Antibody variants against a CoA binding domain protein

The target is a CoA binding domain protein from Bacillota: MTIQQALDQKVWAVIGATDKTEKFGYKIYKCLKDHGYEVYPVNPNVAEVDGDKCYSSLSALPVVPAVVDFVVPESAGLAALDECKELGISTVWLQPGADKPSVVEKAHALNLHVIQDCVLVQLP

The starting antibody Fv, numbered sequentially along each chain: VH: QVQLVQSGAEVKKPGASVKVSCKAFGYGFERQIFHWVRQAPGQGLEWVGWIAPNPSVTKYAQKFQGRVTMTRDTSISTAYMELSRLRSDDTAVYYCARKDAPKSGILTIVWGQGTMVTVSS VL: DIQMTQSPSSVSASVGDRVTIACRASQDIAFELNWYQQRPGKAPQLLIYAASKLASGVPSRFSGSGSGTDFTLTINSLQPEDFATYYCQQGSSSSWTFGGGTKLEIK

Backbone model:
Amino acid sequence: MTIQQALDQKVWAVIGATDKTEKFGYKIYKCLKDHGYEVYPVNPNVAEVDGDKCYSSLSALPVVPAVVDFVVPESAGLAALDECKELGISTVWLQPGADKPSVVEKAHALNLHVIQDCVLVQLP
Amino acid sequence: QVQLVQSGAEVKKPGASVKVSCKAFGYGFERQIFHWVRQAPGQGLEWVGWIAPNPSVTKYAQKFQGRVTMTRDTSISTAYMELSRLRSDDTAVYYCARKDAPKSGILTIVWGQGTMVTVSS
Amino acid sequence: DIQMTQSPSSVSASVGDRVTIACRASQDIAFELNWYQQRPGKAPQLLIYAASKLASGVPSRFSGSGSGTDFTLTINSLQPEDFATYYCQQGSSSSWTFGGGTKLEIK
């Protein structure tokens, strides 16, 4: 799957979305939302992001997203990859800093489509 | 508004199969996860499983594994649950349910009205 | 699977009383805890989601609290229409799990 093919998908989730407007988790969530994507924020420590209900995990979502954007540390990313496989999510978008070698290697081992890029660069 | 309407009551003999339908009205069927939950008379709620928008992606509670099949037909906005090799302890009301979470709204959970399945000889 | 332990299994109370129902998860579920009310012969109805948020149309005498593993539903000033069975449910995993239920009987 190419960067453009992923950007053509309507339904996204952002793992590591946050209500702290200075953090990349907020900026990435807001960017996708403002560009008209159906995007769901995921963070076990946050109840709302930009006025929207935040979900504690991918398993808590009301839909199955086509693309999951990762803005989390290595350990949270590794756990979230298992959820992606369980839920039949095939495409993961690893933001800079969330793309540690262990995370990339596990995503490939699970036969997930892996994109290593920044949504803020691709959607100005 | 989202509404779930289920098929009517069924009476079955042990060993038979039953297929319960859940027709969705409103938006979002094509991307929603549908859960099935049952309740035996006088008992609590028991999760049966779920089906994702990609119908090859399902998850079933362990006790139903091998006897339950969940499917969906997007063209008529309908989810299905089929339970085979029925036995008397499968007598229950079977509910379909989904989360309804508008992009900036309050979470709701929409339930069907329930389908009574009675298994008796 | 995440196990949900709900207590008490039944409670008998008078109109105007305060009733508290507890729910414990076998592992951390953050805030993904729902409470349902079920009247006889009816489908369950959502009362509380995300541990503490009232669902649409739910009277303010209902409240929820807790996070992690320990959660509480409180009904302040019990009304006759509150006679029902109450369930907690975790939604943090792909498999839903319900508590065993609490039957609320009015004296």
């Amino acid at each position: 799957m190419t960067i453009q093919q992923a950007l053509d998908q309507k339904v996204w989730a952002v793992i590591g979305a946050t209500d702290k407007t200075e953090k990349f988790g907020y900026k990435i969530y807001k960017c996708l939302k403002d560009h008209g994507y159906e995007v769901y924020p995921v963070n076990p420590n946050v109840a709302e992001v930009d006025g929207d209900k935040c979900y504690s995990s991918l398993s808590a979502l009301p839909v199955v997203p086509a693309v999951v954007d990762f803005v989390v540390p290595e350990s949270a990313g590794l756990a979230a990859l298992d959820e992606c496989k369980e839920l039949g999510i095939s495409t993961v978008w690893l933001q800079p800093g969330a793309d540690k070698p262990s995370v990339v290697e596990k995503a490939h081992a699970l036969n997930l489509h892996v994109i290593q890029d920044c949504v803020l660069v691709q959607l100005p | 508004q989202v509404q779930l309407v289920q098929s009517g009551a069924e009476v079955k003999k042990p060993g038979a199969s039953v297929k319960v339908s859940c027709k969705a009205f409103g938006y979002g069927f094509e991307r929603q996860i549908f859960h099935w939950v049952r309740q035996a008379p006088g008992q609590g709620l028991e999760w049966v499983g779920w089906i994702a928008p990609n119908p090859s992606v399902t998850k079933y509670a362990q006790k139903f594994q091998g006897r339950v099949t969940m499917t969906r037909d997007t063209s008529i906005s309908t989810a299905y649950m089929e339970l085979s090799r029925l036995r008397s302890d499968d007598t229950a009301v079977y509910y379909c349910a989904r989360k309804d979470a508008p992009k900036s709204g309050i979470l709701t959970i929409v339930w069907g009205q329930g389908t009574m399945v009675t298994v008796s000889s | 699977d995440i196990q949900m332990t709900q207590s008490p299994s039944s409670v008998s109370a008078s109109v105007g009383d305060r009733v508290t129902i507890a729910c414990r998860a076998s592992q951390d579920i953050a805030f993904e805890l729902n409470w349902y009310q079920q009247r006889p012969g009816k489908a369950p109805q959502l009362l509380i989601y995300a541990a503490s948020k009232l669902a649409s149309g739910v009277p303010s005498r209902f409240s929820g609290s807790g996070s992690g593993t320990d959660f509480t539903l409180t009904i302040n000033s019990l009304q006759p229409e509150d006679f029902a069975t109450y369930y907690c449910q975790q939604g943090s995993s792909s498999s839903w799990t319900f508590g065993g239920g609490t039957k609320l009987e009015i004296k």

All structures and outcomes here are computed rather than measured, with each effect drawn from a comparison of predicted interfaces.

Q: Evaluate the effect of light S92Y on predicted affinity for the target.

A: Predicted affinity increases greatly. In CDR-L3, Ser92 hydrogen-bonds through its backbone to target Ser57. Tyrosine keeps that bond and lays its side chain against target Ser56 and Ser57, so the ring probably covers surface that serine leaves open. Heavy Lys99 and light Glu32 also gain hydrogen bonds, while heavy Leu107 and light Phe31 lose some contact. This variant becomes the parent sequence.

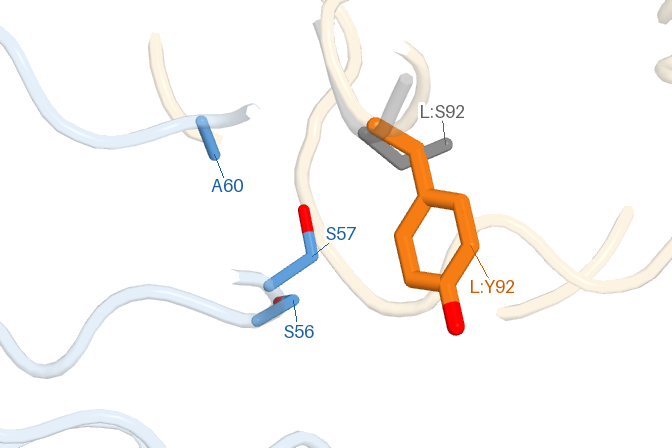
Light S92Y beside target Ser56, Ser57 and Ala60, with the old side chain gray, the new one orange and target residues blue. In every panel, a dashed line is a polar contact in that particular model; some don't hold up in repeat predictions, and the text doesn't count them.

Q: Is the predicted effect of heavy S104P + light A30S on affinity positive, negative, or null?

A: Null. Heavy position 104, in CDR-H3, only grazes target Asp52 as either residue. Light Ala30, in CDR-L1, skims target Pro44 and Ser56, and serine hydrogen-bonds to both. Those bonds may merely replace bonds to water. Neither swap is kept.

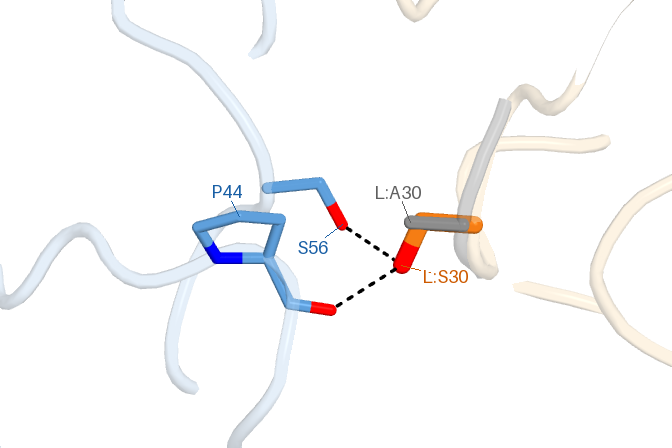
Light A30S beside target Pro44 and Ser56.

Q: What's the modelled binding outcome of heavy K103F + light F31W?

A: No meaningful shift. Heavy position 103, in CDR-H3, trades contact with target Val39 for Glu38. Light Phe31 brushes target Pro44, Val46, Ala47 and Ser56, whereas tryptophan rests against them and bonds to the Cys54 backbone. Lost contacts at heavy Lys99 and light Tyr92 may offset that gain. The parent sequence stands.

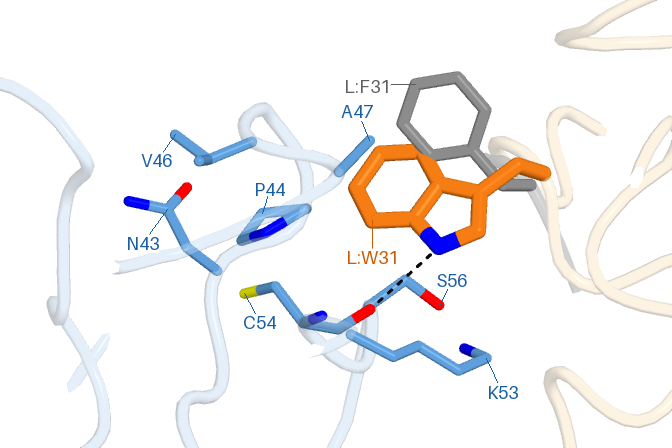
Light F31W among target residues including Pro44, Val46, Ala47, Cys54 and Ser56.

Q: Tell me if heavy K59N + K99L is predicted to compromise binding.

A: Yes, predicted binding is compromised. Lys59, in CDR-H2, forms a salt bridge with target Glu86, while asparagine finds no lasting partner. In CDR-H3, Leu99 still meets target Pro62 but cannot make lysine's hydrogen bonds to the backbone of Ser59, Ala60 and Leu61. Either loss could be responsible, and both swaps are dropped.

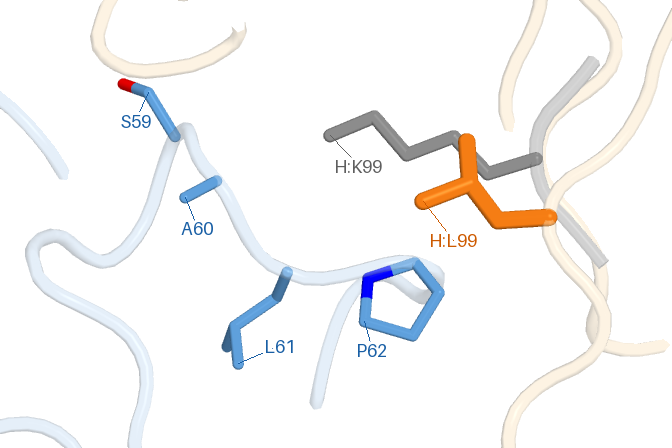
Heavy K99L beside target Ser59, Ala60, Leu61 and Pro62.

Q: Evaluate the effect of light F31Q + Y92Q on computed affinity.

A: Computed affinity decreases sharply, and the antibody can no longer be placed reliably on the target. Flexible, polar side chains replace two aromatic rings near target Ser56, plausibly removing useful packing, though this round cannot apportion the damage. The parent sequence keeps both rings.

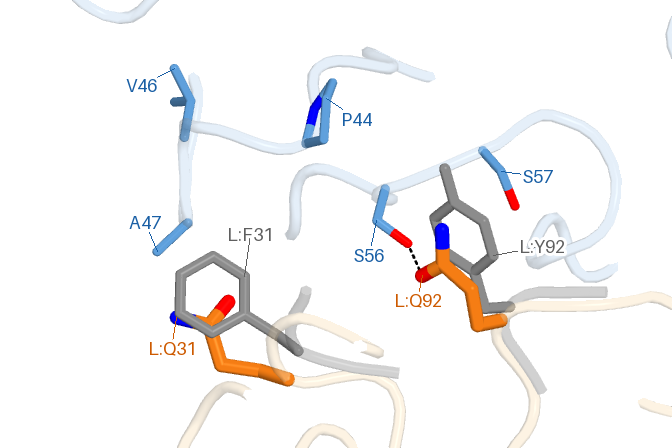
Light F31Q + Y92Q with target Pro44, Val46, Ala47, Ser56 and Ser57.

Q: Is the expected effect of light S94K on affinity positive, negative, or null?

A: Strongly negative. Ser94, in CDR-L3, hydrogen-bonds to target Glu86. Lysine makes a salt bridge there and touches target Ser59, but heavy Lys59 loses its own bridge to Glu86, and heavy Lys99 its bond to Ser59. The long newcomer seems to compete for partners already in use. Serine stays.

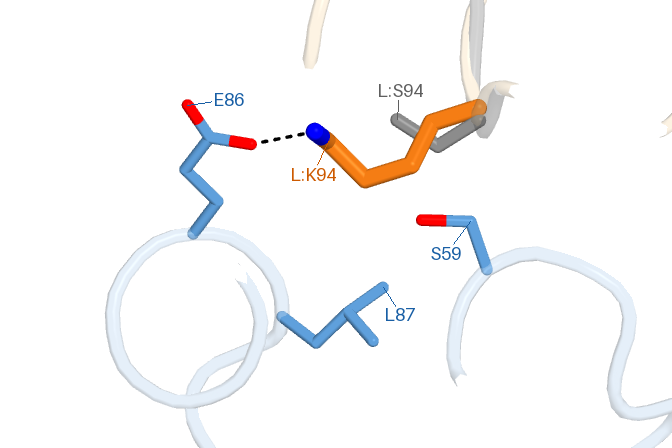
Light S94K beside target Ser59, Glu86 and Leu87.

Q: What's the predicted binding outcome of light E32D?

A: A large reduction, with no dependable bound structure. Glu32, in CDR-L1, forms a salt bridge with target Lys53 and hydrogen-bonds to both the backbone and side chain of target Ser56. Aspartate has the same charge but is one carbon shorter, which suggests that reach matters. Glutamate stays.

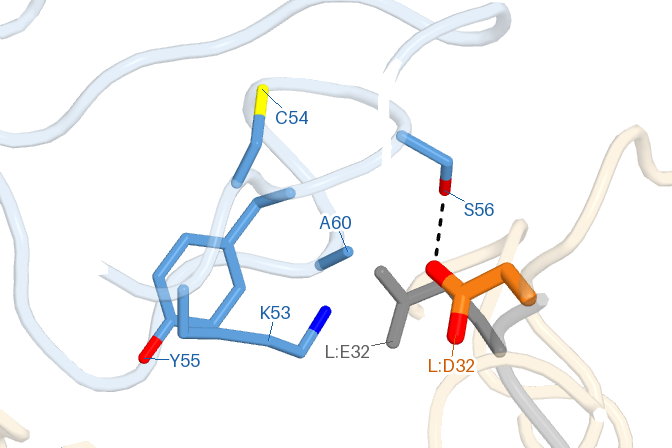
Light E32D with target Lys53, Cys54, Tyr55, Ser56 and Ala60.

Q: Tell me if heavy V57K + light A30Q compromises modelled binding.

A: Yes, severely, and the modelled placement becomes uncertain. In the parent sequence, Val57 of CDR-H2 lies against target Gly88, and light Ala30 sits near target Pro44 and Ser56. Longer side chains may crowd either spot, but neither swap is tested alone. Both are discarded.

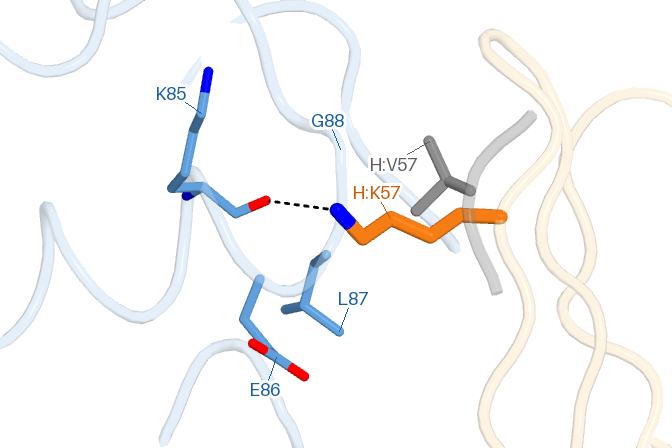
Heavy V57K with target Lys85, Glu86, Leu87 and Gly88.

Q: Evaluate the effect of heavy W50R + K59R on predicted affinity.

A: No discernible effect is predicted. In CDR-H2, position 50 gives up tryptophan's nonpolar contact with target Leu87 for a salt bridge and a hydrogen bond to Glu86. Heavy Arg59 preserves lysine's bridge to the same glutamate, so a second positive partner may add little. The parent sequence is unchanged.

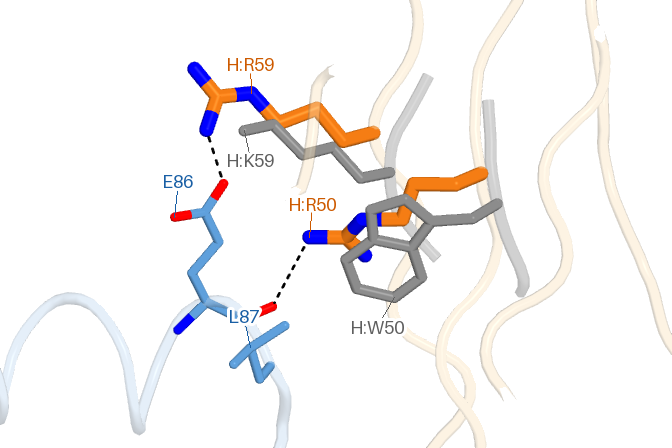
Heavy W50R + K59R beside target Glu86 and Leu87.

Q: Is the computed effect of light F31L on affinity positive, negative, or null?

A: Negative. Phenylalanine lightly touches target Pro44, Val46, Ala47 and Ser56, and leucine retains only the faint contact with Ser56. Since tryptophan is tolerated in round 3, a broad ring appears to suit this largely nonpolar patch better than a smaller branched chain. Phe31 stays.

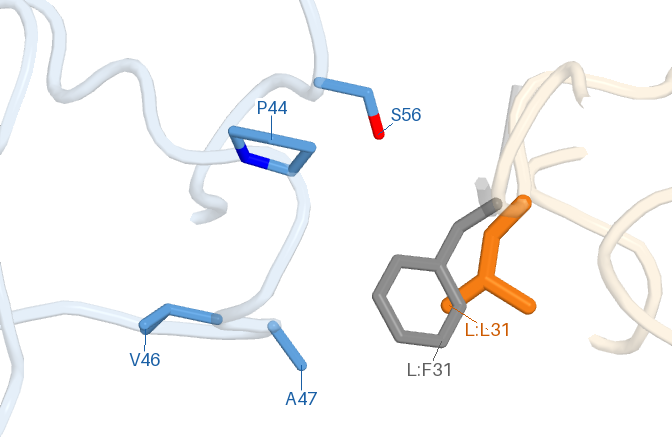
Light F31L with target Pro44, Val46, Ala47 and Ser56.

Q: What's the expected binding outcome of light F31L + K53D?

A: A reduction. Leu31 again only skims target Ser56. In CDR-L2, aspartate removes light Lys53's salt bridge to target Glu48, and light Glu32 also loses its bridge to target Lys53. Because F31L is unfavorable alone, the decline cannot be pinned on the charge reversal. Neither swap is kept.

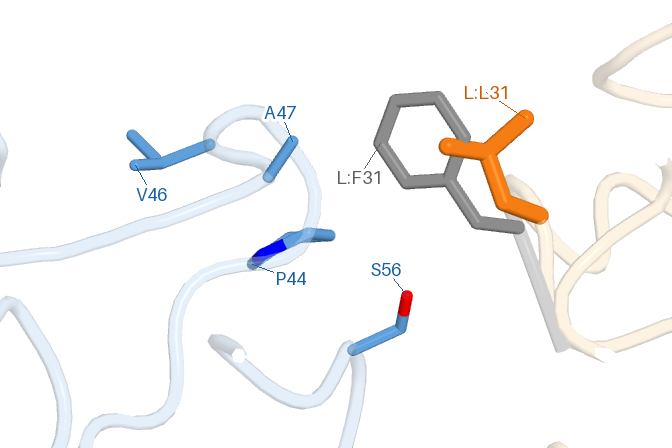
Light F31L, from the paired swap, with target Pro44, Val46, Ala47 and Ser56.

Q: Tell me if heavy W50F + S104P is predicted to compromise binding.

A: It isn't; predicted binding strengthens. Trp50 rests against target Leu87, while the smaller phenylalanine just brushes Glu86 and Leu87. Pro104, like serine, hardly meets target Asp52, but nearby heavy Leu107 regains contact with target Lys53. These contacts do not clearly explain the gain, though an easier fit or a stiffer CDR-H3 could contribute. Both swaps enter the parent sequence.

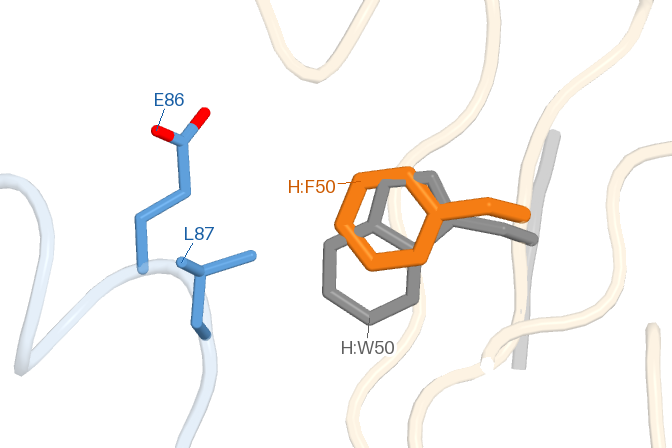
Heavy W50F beside target Glu86 and Leu87.

Q: Evaluate the effect of heavy P53V + light K53A on modelled affinity.

A: Modelled affinity increases. Heavy position 53, in CDR-H2, loses its contact with target Val64, and light position 53 loses its salt bridge to target Glu48. Heavy Pro55 now settles against target Gly88, hinting at a loop adjustment, but the contacts leave the improvement largely unexplained. Both swaps are carried forward.

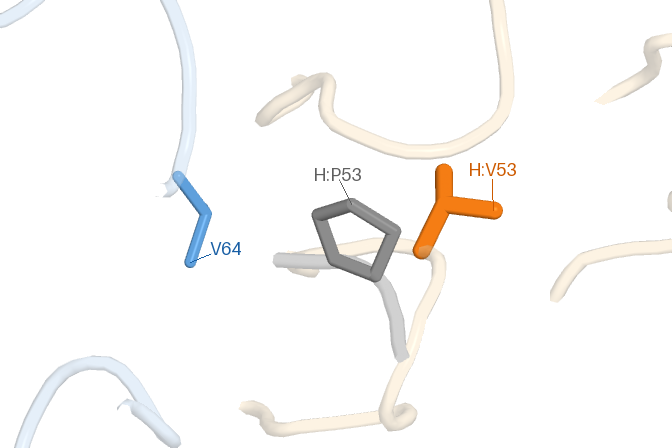
Heavy P53V with target Val64.

Q: Is the predicted effect of heavy R31H + light E32V on affinity positive, negative, or null?

A: Strongly negative, with no trustworthy model of the complex. In the parent sequence, Arg31 of CDR-H1 hydrogen-bonds to the backbone of target Val64 and lies against Ala66. Histidine has less reach, and valine cannot reproduce light Glu32's polar bonds to target Lys53 and Ser56. Round 7 makes E32V a likely contributor without clearing R31H. Both are dropped.

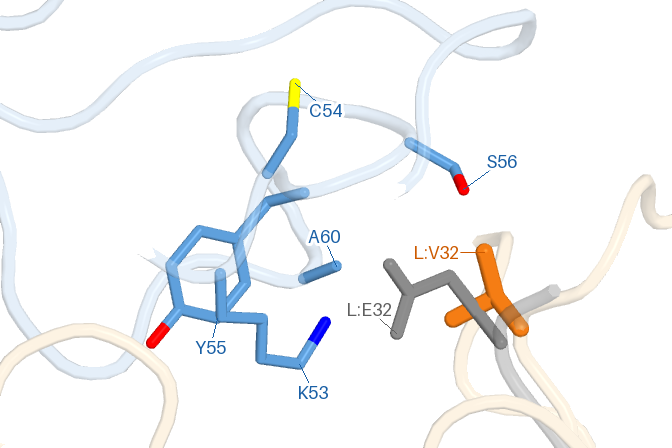
Light E32V, laid onto the parent sequence's pose, with target Lys53, Cys54, Tyr55, Ser56 and Ala60.

Q: What's the computed binding outcome of heavy P55G + light A30L?

A: A large reduction, and the bound arrangement is unresolved. Heavy Pro55 and light Ala30 sit against target Gly88 and Pro44, respectively. Glycine may loosen CDR-H2, and leucine may be too bulky for its site, but the effects cannot be separated. Neither swap is kept.

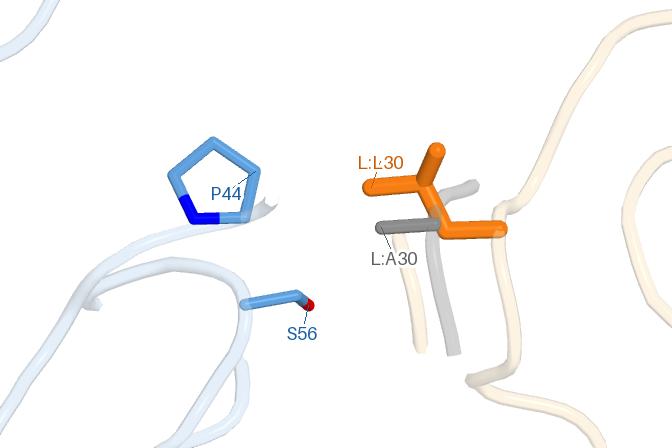
Light A30L with target Pro44 and Ser56.

The best design overall carries heavy W50F + P53V + S104P and light K53A + S92Y. Its interface is confidently modelled, and it is predicted to bind far better than the start: VH: QVQLVQSGAEVKKPGASVKVSCKAFGYGFERQIFHWVRQAPGQGLEWVGFIAVNPSVTKYAQKFQGRVTMTRDTSISTAYMELSRLRSDDTAVYYCARKDAPKPGILTIVWGQGTMVTVSS VL: DIQMTQSPSSVSASVGDRVTIACRASQDIAFELNWYQQRPGKAPQLLIYAASALASGVPSRFSGSGSGTDFTLTINSLQPEDFATYYCQQGYSSSWTFGGGTKLEIK

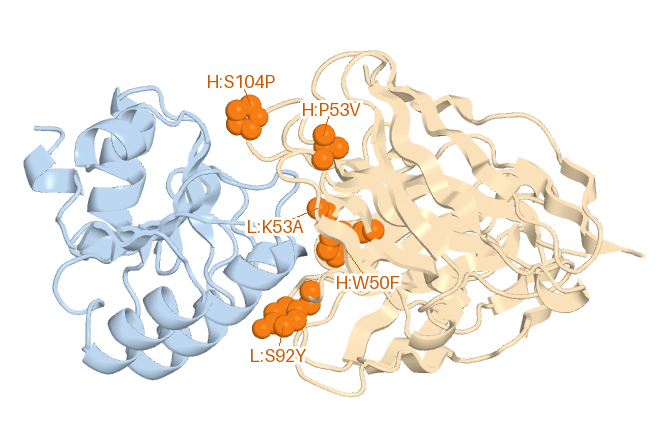
The final complex, with the target pale blue, the binder pale orange and side chains that differ from the start as orange spheres.

Against this target, the predictions favor a binder built around the stretch from target Lys53 to Val64. On the light chain, that means a full-length glutamate at 32 for target Lys53 and Ser56, tyrosine at 92 over target Ser56 and Ser57, and an aromatic ring at 31. On the heavy chain, Lys99 and Arg31 hydrogen-bond to the target backbone, and Pro55 meets target Gly88, although their support comes only from paired swaps. Target Glu86 appears well served by a positive residue at heavy 59 and a small serine at light 94. The salt bridge to target Glu48 seems dispensable.

The predictions disfavor shortening light Glu32, replacing the ring at light 31 with leucine, and placing a competing lysine at light 94. More tentatively, they argue against long side chains at light 30, lysine at heavy 57 and glycine at heavy 55.